Side-chain edits in a minibinder against an Eikenella acetyltransferase

The target is a GCN5 family acetyltransferase from Eikenella, possibly a single domain of it, with the sequence: MSQSPYPPAAYPEKVGTYPALCHSGGGYFYDDVLEYRVWCHPERGAPDLYEGDDYFHAFATHAEALAFAKGQPGSEAPLVLVRQQEYIDEPQPGTFIRRTGERITEWLPEWLENSRRQPGSIEAFLA

The binder has 83 residues and starts from the sequence: LSYNKLIFFAGQFMELVEELGLEYESKEEARAAAKDFLIMKAAQIGELDLSDPELVAMIEKVTDEMVELYKHIARRKGGFKWQ

Structure prediction before any mutation:
Amino acid sequence: MSQSPYPPAAYPEKVGTYPALCHSGGGYFYDDVLEYRVWCHPERGAPDLYEGDDYFHAFATHAEALAFAKGQPGSEAPLVLVRQQEYIDEPQPGTFIRRTGERITEWLPEWLENSRRQPGSIEAFLA
Amino acid sequence: LSYNKLIFFAGQFMELVEELGLEYESKEEARAAAKDFLIMKAAQIGELDLSDPELVAMIEKVTDEMVELYKHIARRKGGFKWQ
Repeated sequence: MSQSPYPPAAYPEKVGTYPALCHSGGGYFYDDVLEYRVWCHPERGAPDLYEGDDYFHAFATHAEALAFAKGQPGSEAPLVLVRQQEYIDEPQPGTFIRRTGERITEWLPEWLENSRRQPGSIEAFLA
Repeated sequence: LSYNKLIFFAGQFMELVEELGLEYESKEEARAAAKDFLIMKAAQIGELDLSDPELVAMIEKVTDEMVELYKHIARRKGGFKWQ
């Protein structure tokens, strides 16, 4: 039950090719899981690979990311990179609208639960 | 008020953190700001009920999740200084 909310990467051949800089939060529906990320911090004990800079490792599955994070000092729990083709915006307080436009967003994996976009999801959210 | 609506509001907060460069000096300050944001948004849509223990628990859970994402954003900007 709890393991089913963590789909594998939709495009496994592209894991590790996505940019580090991406949105955080915004629109809670997602269309694809792209990769799972484990961010590593040299100041907290991870290897120093880029002159002190933080970095991440990318994985196709949550289980792989979690296993890596458990074994790597200085790492954080996995995050997930998702693709969104539509999202909900609030241009004025209390006014919600649908927006179209692809974006890549970094979420907590827990936010994947019940957040997969389906026909009518945005309308149901707004009702 | 659902967990999914709270996550939507959490995402809005993260966007503000990024766009406005919001910085907090402590976990307690960041947590208070995140929780206040969720409460404000729930009240705006008429779905706030602080006498409902399940809703309060969901707000606390999502607030903690927002703090974790804030820490990630702050670390990426550099100069993150919480313990």

The target site includes an aromatic patch (Tyr28, Phe96, Phe125) near Glu90, a loop from Ser24 to Gly27, and a hydrophobic surface (Trp39, Leu79, Leu108, Trp111) bordered by Glu76 and Glu106. All structures and binding changes are computational predictions, not observations. Edited residues belong to the binder, and their contact partners to the target. The parent is the best design so far.

The first variant combines E65Q and H72S in helix 3. Glu65 contacts Leu108 and Trp111, while His72 touches Trp39, Leu79 and Glu106. If both edits are introduced, binding is predicted to improve, and this variant becomes the parent. Gln65 keeps a hydrogen bond to Trp111, and Ser72 forms one with target Glu76. Less negative charge or less bulk may suit this acid-bordered surface.

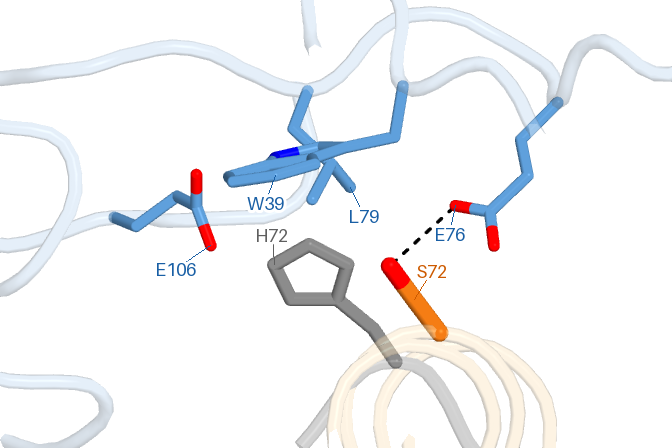
H72S is shown with target Trp39, Glu76, Leu79 and Glu106, with the old side chain gray, the new one orange and target residues blue. Dashes in these pictures mark polar contacts in a single prediction; the description keeps to bonds found in a majority of the models.

Y3R changes a helix 1 tyrosine that grazes Glu110 and Trp111, and Q65I replaces the glutamine bonded to Trp111. In silico, the pair should lower affinity sharply. Arg3 reaches the Glu110 backbone, but Ile65 offers only packing, so the missing bond to Trp111 may contribute.

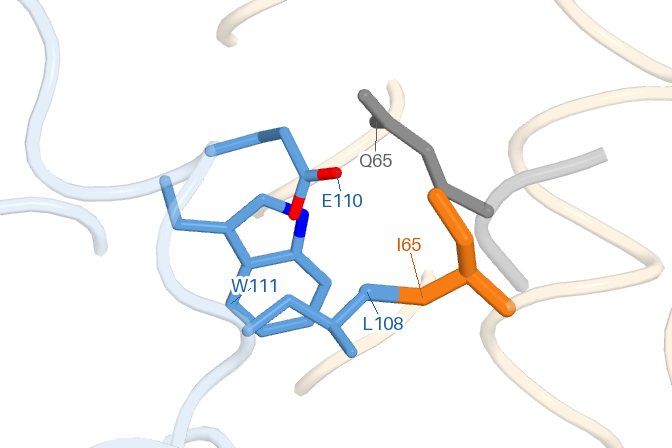
Q65I is shown with target Leu108, Glu110 and Trp111.

M14I and E18L alter two helix 1 residues that meet Ser24, through packing and a hydrogen bond respectively. Once they are in the sequence, predicted affinity is about the same, and the parent stays. Ile14 still rests on Ser24, while Leu18 only brushes it, suggesting that this hydrogen bond is dispensable.

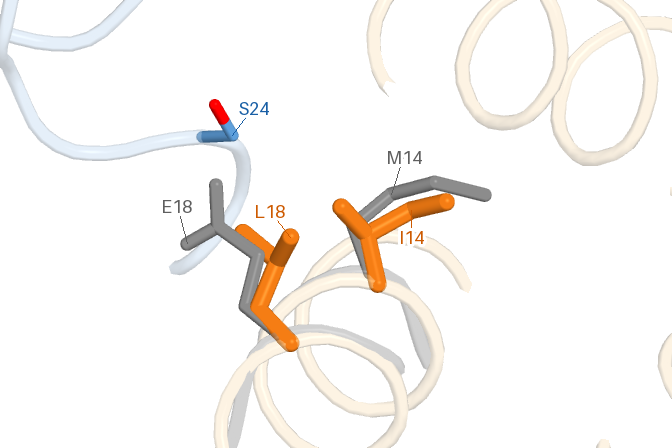
M14I and E18L are shown with target Ser24.

Q44E changes a helix 2 glutamine lightly touching Glu90 and Pro93, and S72K replaces the serine bonded to target Glu76. If these edits are made, binding is expected to weaken. Lys72 lies against Glu76 and Leu79 and bonds to the Ala77 backbone, while Glu44 sits near Glu90. Repulsion between these acids, or loss of the serine's bond, may outweigh the gains.

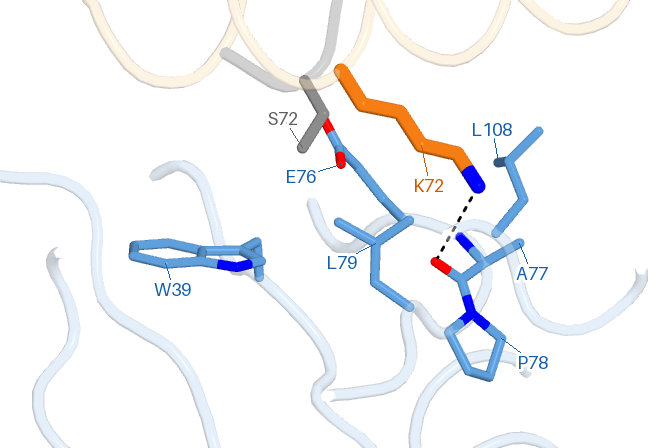
S72K is shown with target Trp39, Glu76, Ala77 and Leu79.

Q65N shortens the side chain bonded to Trp111, and R76A removes a helix 3 arginine that rests on Trp39 and pairs with Glu106. By computation, affinity should fall steeply. Asn65 hydrogen-bonds to Glu110 and Trp111, and Ala76 still meets Trp39, leaving the lost salt bridge as a plausible cause.

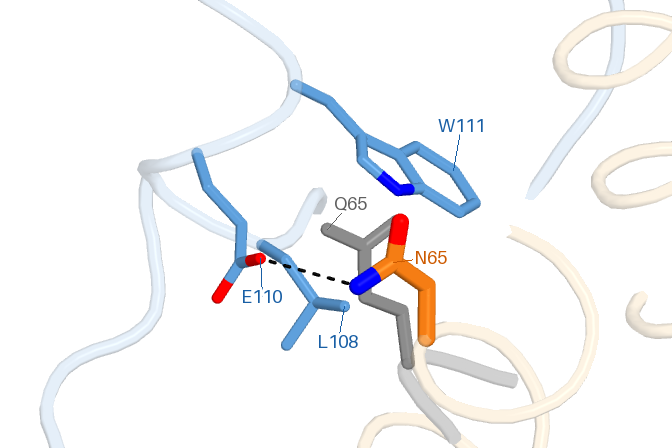
Q65N is shown with target Leu108, Glu110 and Trp111.

E18Q alters the glutamate bonded to Ser24, while R76M replaces the arginine at Trp39 and Glu106. With both in place, modelled affinity is lower. Gln18 bonds to the backbone of Cys22 and Ser24. Met76 lies on Leu21 instead, and binder Ser72 loses its hydrogen bond, so helix 3 may be less well anchored.

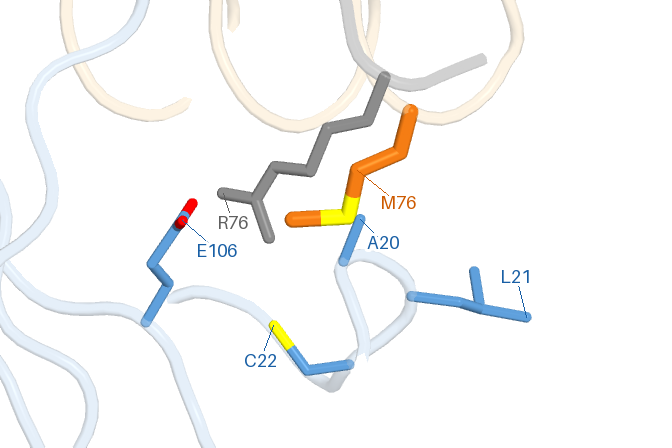
R76M is shown with target Ala20, Leu21, Cys22 and Glu106, with the old binder overlaid on the new pose.

A10M enlarges a helix 1 alanine facing Trp111, and F80E changes a loop residue that skims Arg44. If they are introduced, predicted binding weakens greatly. Met10 still contacts Trp111, Glu80 grazes Ala20 and Leu21, and binder Arg75 loses its salt bridge to target Glu76. Methionine may be too large here, shifting the binder.

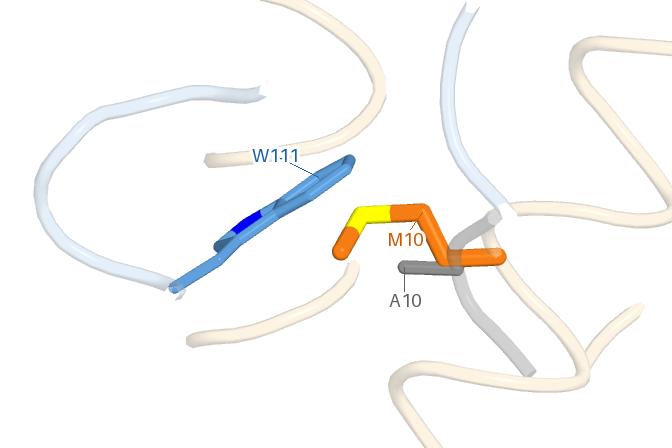
A10M is shown with target Trp111.

M14L changes the methionine against Ser24, and K41Y replaces the helix 2 lysine paired with Glu90. In silico, these edits should reduce affinity markedly. Leu14 makes only glancing contacts. Tyr41 lies against Glu90 without offsetting its charge, and binder Gln12 loses its bond to that acid, which probably leaves it poorly partnered.

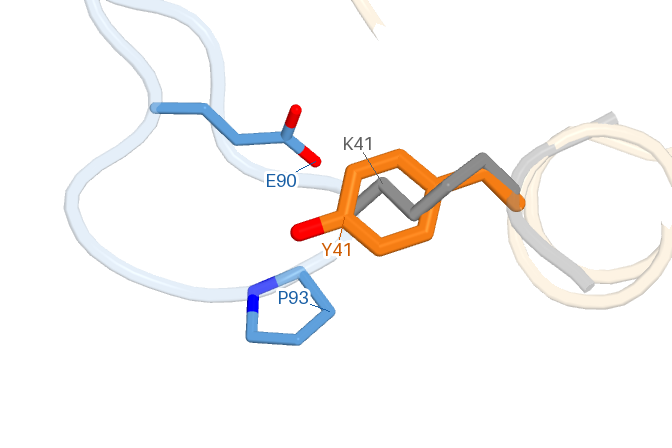
K41Y is shown with target Glu90 and Pro93.

L69Y replaces a helix 3 leucine on Leu79 and Trp111, while S72G removes the hydroxyl bonded to target Glu76. Once both are present, computed affinity is lower. Tyr69 packs broadly and bonds to the backbone of Gly25 and Glu106, but Gly72 has no lasting contact. Glycine may loosen the helix, or burying the tyrosine hydroxyl may be costly.

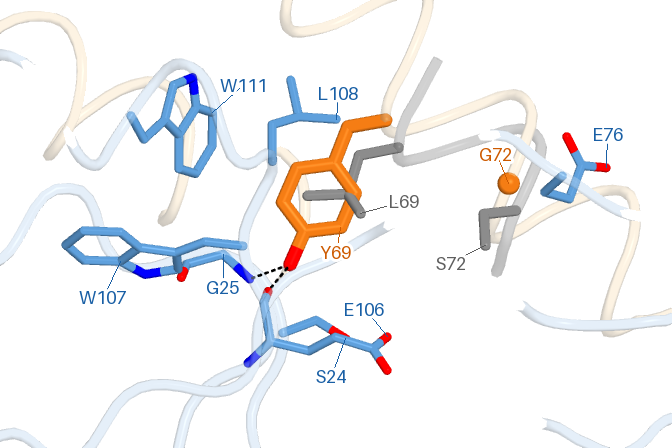
L69Y and S72G are shown with target Gly25, Glu76, Glu106, Trp107 and Trp111.

K41H and R76M replace the partners of Glu90 and Glu106, respectively. If both are made, binding is predicted to weaken substantially. His41 scarcely reaches Glu90 and Pro93, and Met76 lies along Ala20 to Cys22. Losing two salt bridges is the likely cost.

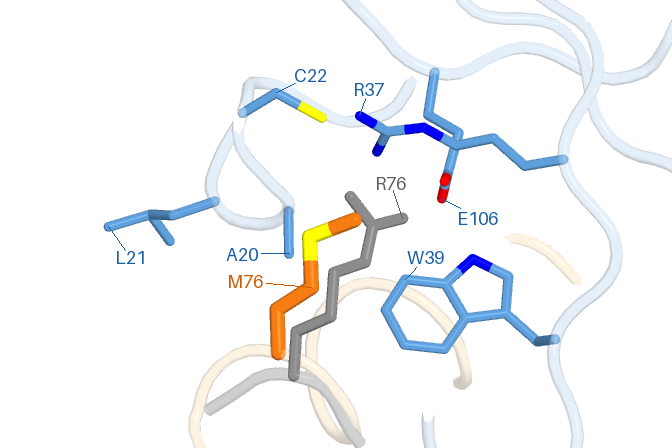
R76M is shown with target Ala20, Leu21, Cys22, Trp39 and Glu106, with the old binder overlaid on the new pose.

Q12E changes the helix 1 glutamine bonded to Glu90, and L55Q a helix 3 leucine with no stable target contact. In silico, the pair should raise affinity, and both edits join the parent. Glu12 lies against Glu90 despite their like charges, and Gln55 remains unengaged. Binder Glu18, Leu69 and Ile73 gain contacts, but those of the edited residues do not explain the result.

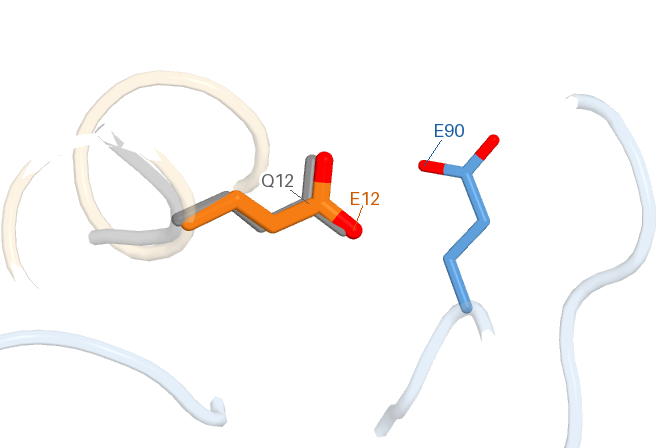
Q12E is shown with target Glu90.

I7L alters a helix 1 residue touching Tyr28 and Trp111, and K41V removes the lysine paired with Glu90. With these in the sequence, predicted affinity is much lower. Leu7 keeps only Trp111, and Val41 forms no salt bridge. Binder Glu12, now also near target Asp89, may face stronger repulsion without the lysine.

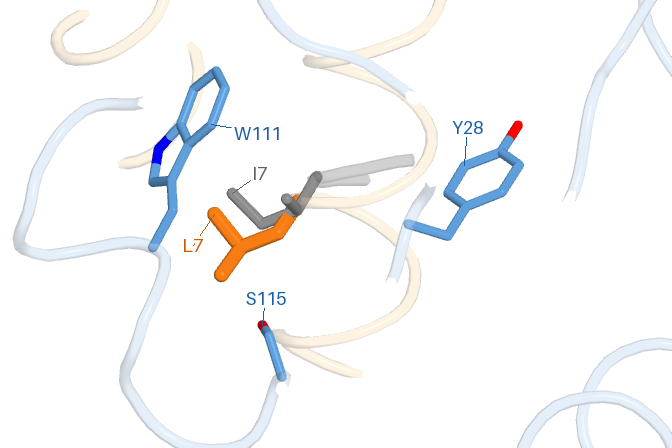
I7L is shown with target Tyr28, Trp111 and Ser115.

S72K replaces the serine bonded to target Glu76, and R75P a helix 3 arginine that pairs with the same acid and touches His41 and Arg44. If they are introduced, modelled binding weakens. Lys72 packs without hydrogen bonding, and Pro75 only grazes Asp54. Binder Lys81 gains salt bridges, apparently too little to offset the lost bonds and possible helix distortion by proline.

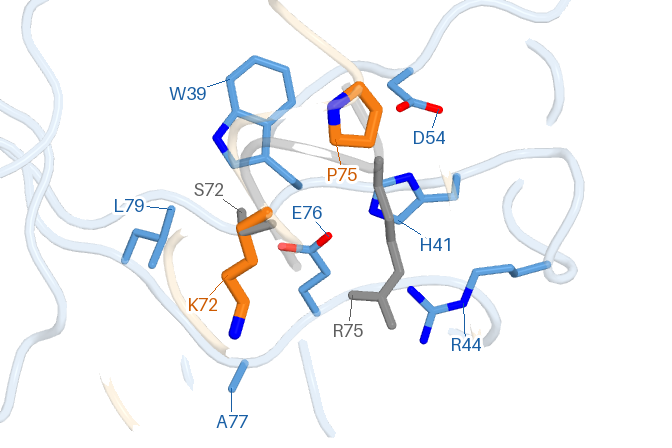
S72K and R75P are shown with target His41, Arg44, Asp54, Glu76 and Leu79.

Q65F replaces the glutamine bonded to Trp111, and R76E reverses the charge facing Glu106. By computation, affinity should drop sharply. Phe65 packs without a hydrogen bond. The binder's new Glu76 bonds to Trp39 but lies near target Glu106, probably turning attraction into repulsion.

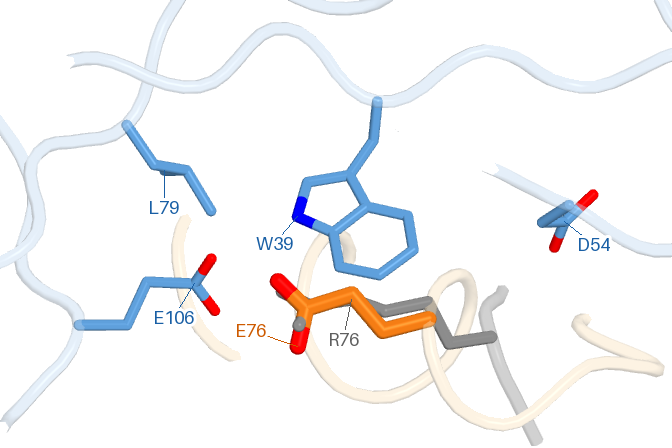
R76E is shown with target Trp39, Asp54, Leu79 and Glu106.

D36N changes a helix 2 residue without persistent target contact, and L69F enlarges the leucine on Leu79, Leu108 and Trp111. Once both are present, predicted affinity is higher, and they are carried forward. Asn36 stays unengaged, while Phe69 keeps the leucine's partners and adds Glu106 and Trp107. Fuller packing is a likely reason, although neither edit is tested alone.

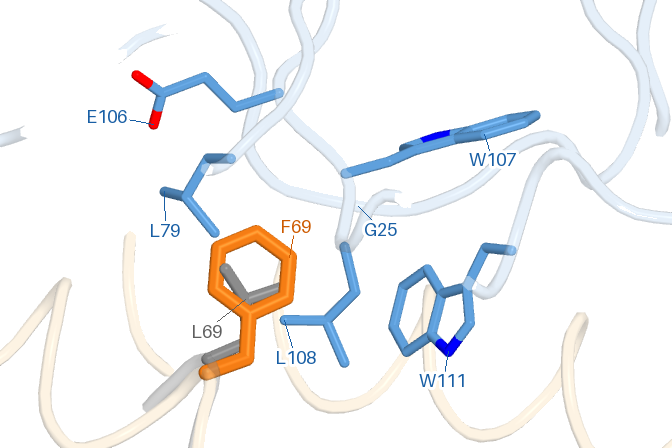
L69F is shown with target Leu79, Glu106, Trp107, Leu108 and Trp111.

M14K replaces a methionine now only brushing Ser24, Gly25 and Trp111, and Q44K the glutamine near Glu90 and Pro93. If these are introduced, binding is expected to weaken greatly. Lys14 bonds to Ser24 and Lys44 meets Pro93, but binder Glu15 loses its backbone bond to Ser24 and its contact with Gly26. A charge at position 14 may disturb the fit against this loop.

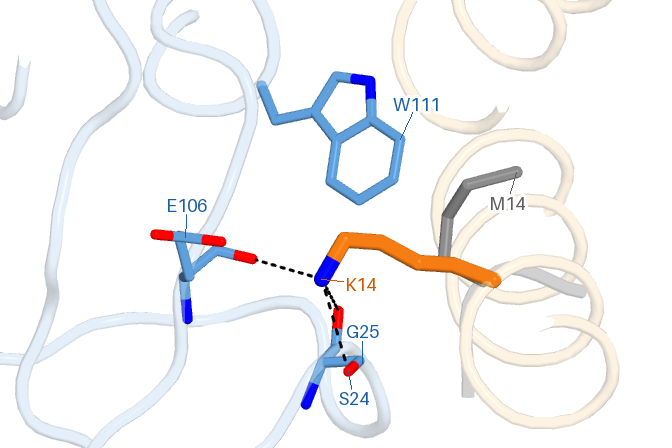
M14K is shown with target Ser24, Gly25, Glu106 and Trp111.

The best design carries Q12E, D36N, L55Q, E65Q, L69F and H72S. Its interface is modelled with confidence, and it is predicted to bind far better than the starting design. Its sequence is: LSYNKLIFFAGEFMELVEELGLEYESKEEARAAAKNFLIMKAAQIGELDLSDPEQVAMIEKVTDQMVEFYKSIARRKGGFKWQ

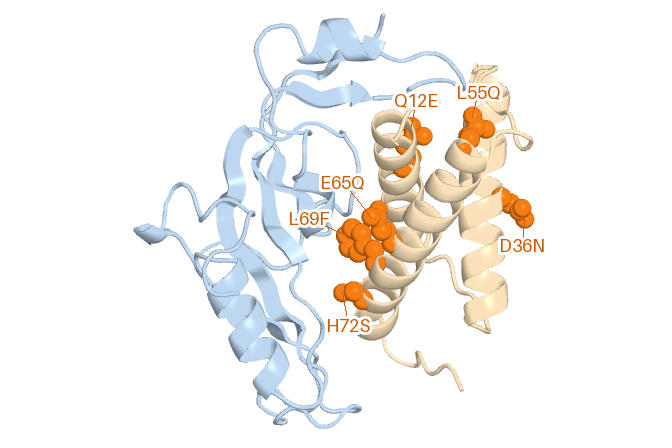
The final complex is shown with the target pale blue, the binder pale orange and side chains that differ from the start as orange spheres.

The predictions favor a binder with a hydrophobic helix 1 face, placing Ile7 and a small Ala10 against Trp111, and Phe8 and Phe9 on the aromatic patch. Binder Glu15 holds the Ser24 loop and pairs with Arg103. In helix 3, they favor glutamine at 65 to bond with Trp111, phenylalanine at 69 to cover the hydrophobic surface, and serine at 72 to bond with target Glu76. Positive side chains at binder positions 41 and 76 pair with Glu90 and Glu106, and every variant replacing either has lower predicted affinity. The predictions also argue against glycine or proline in helix 3, bulk at position 10 and lysine at 14, although each preference is inferred from paired edits.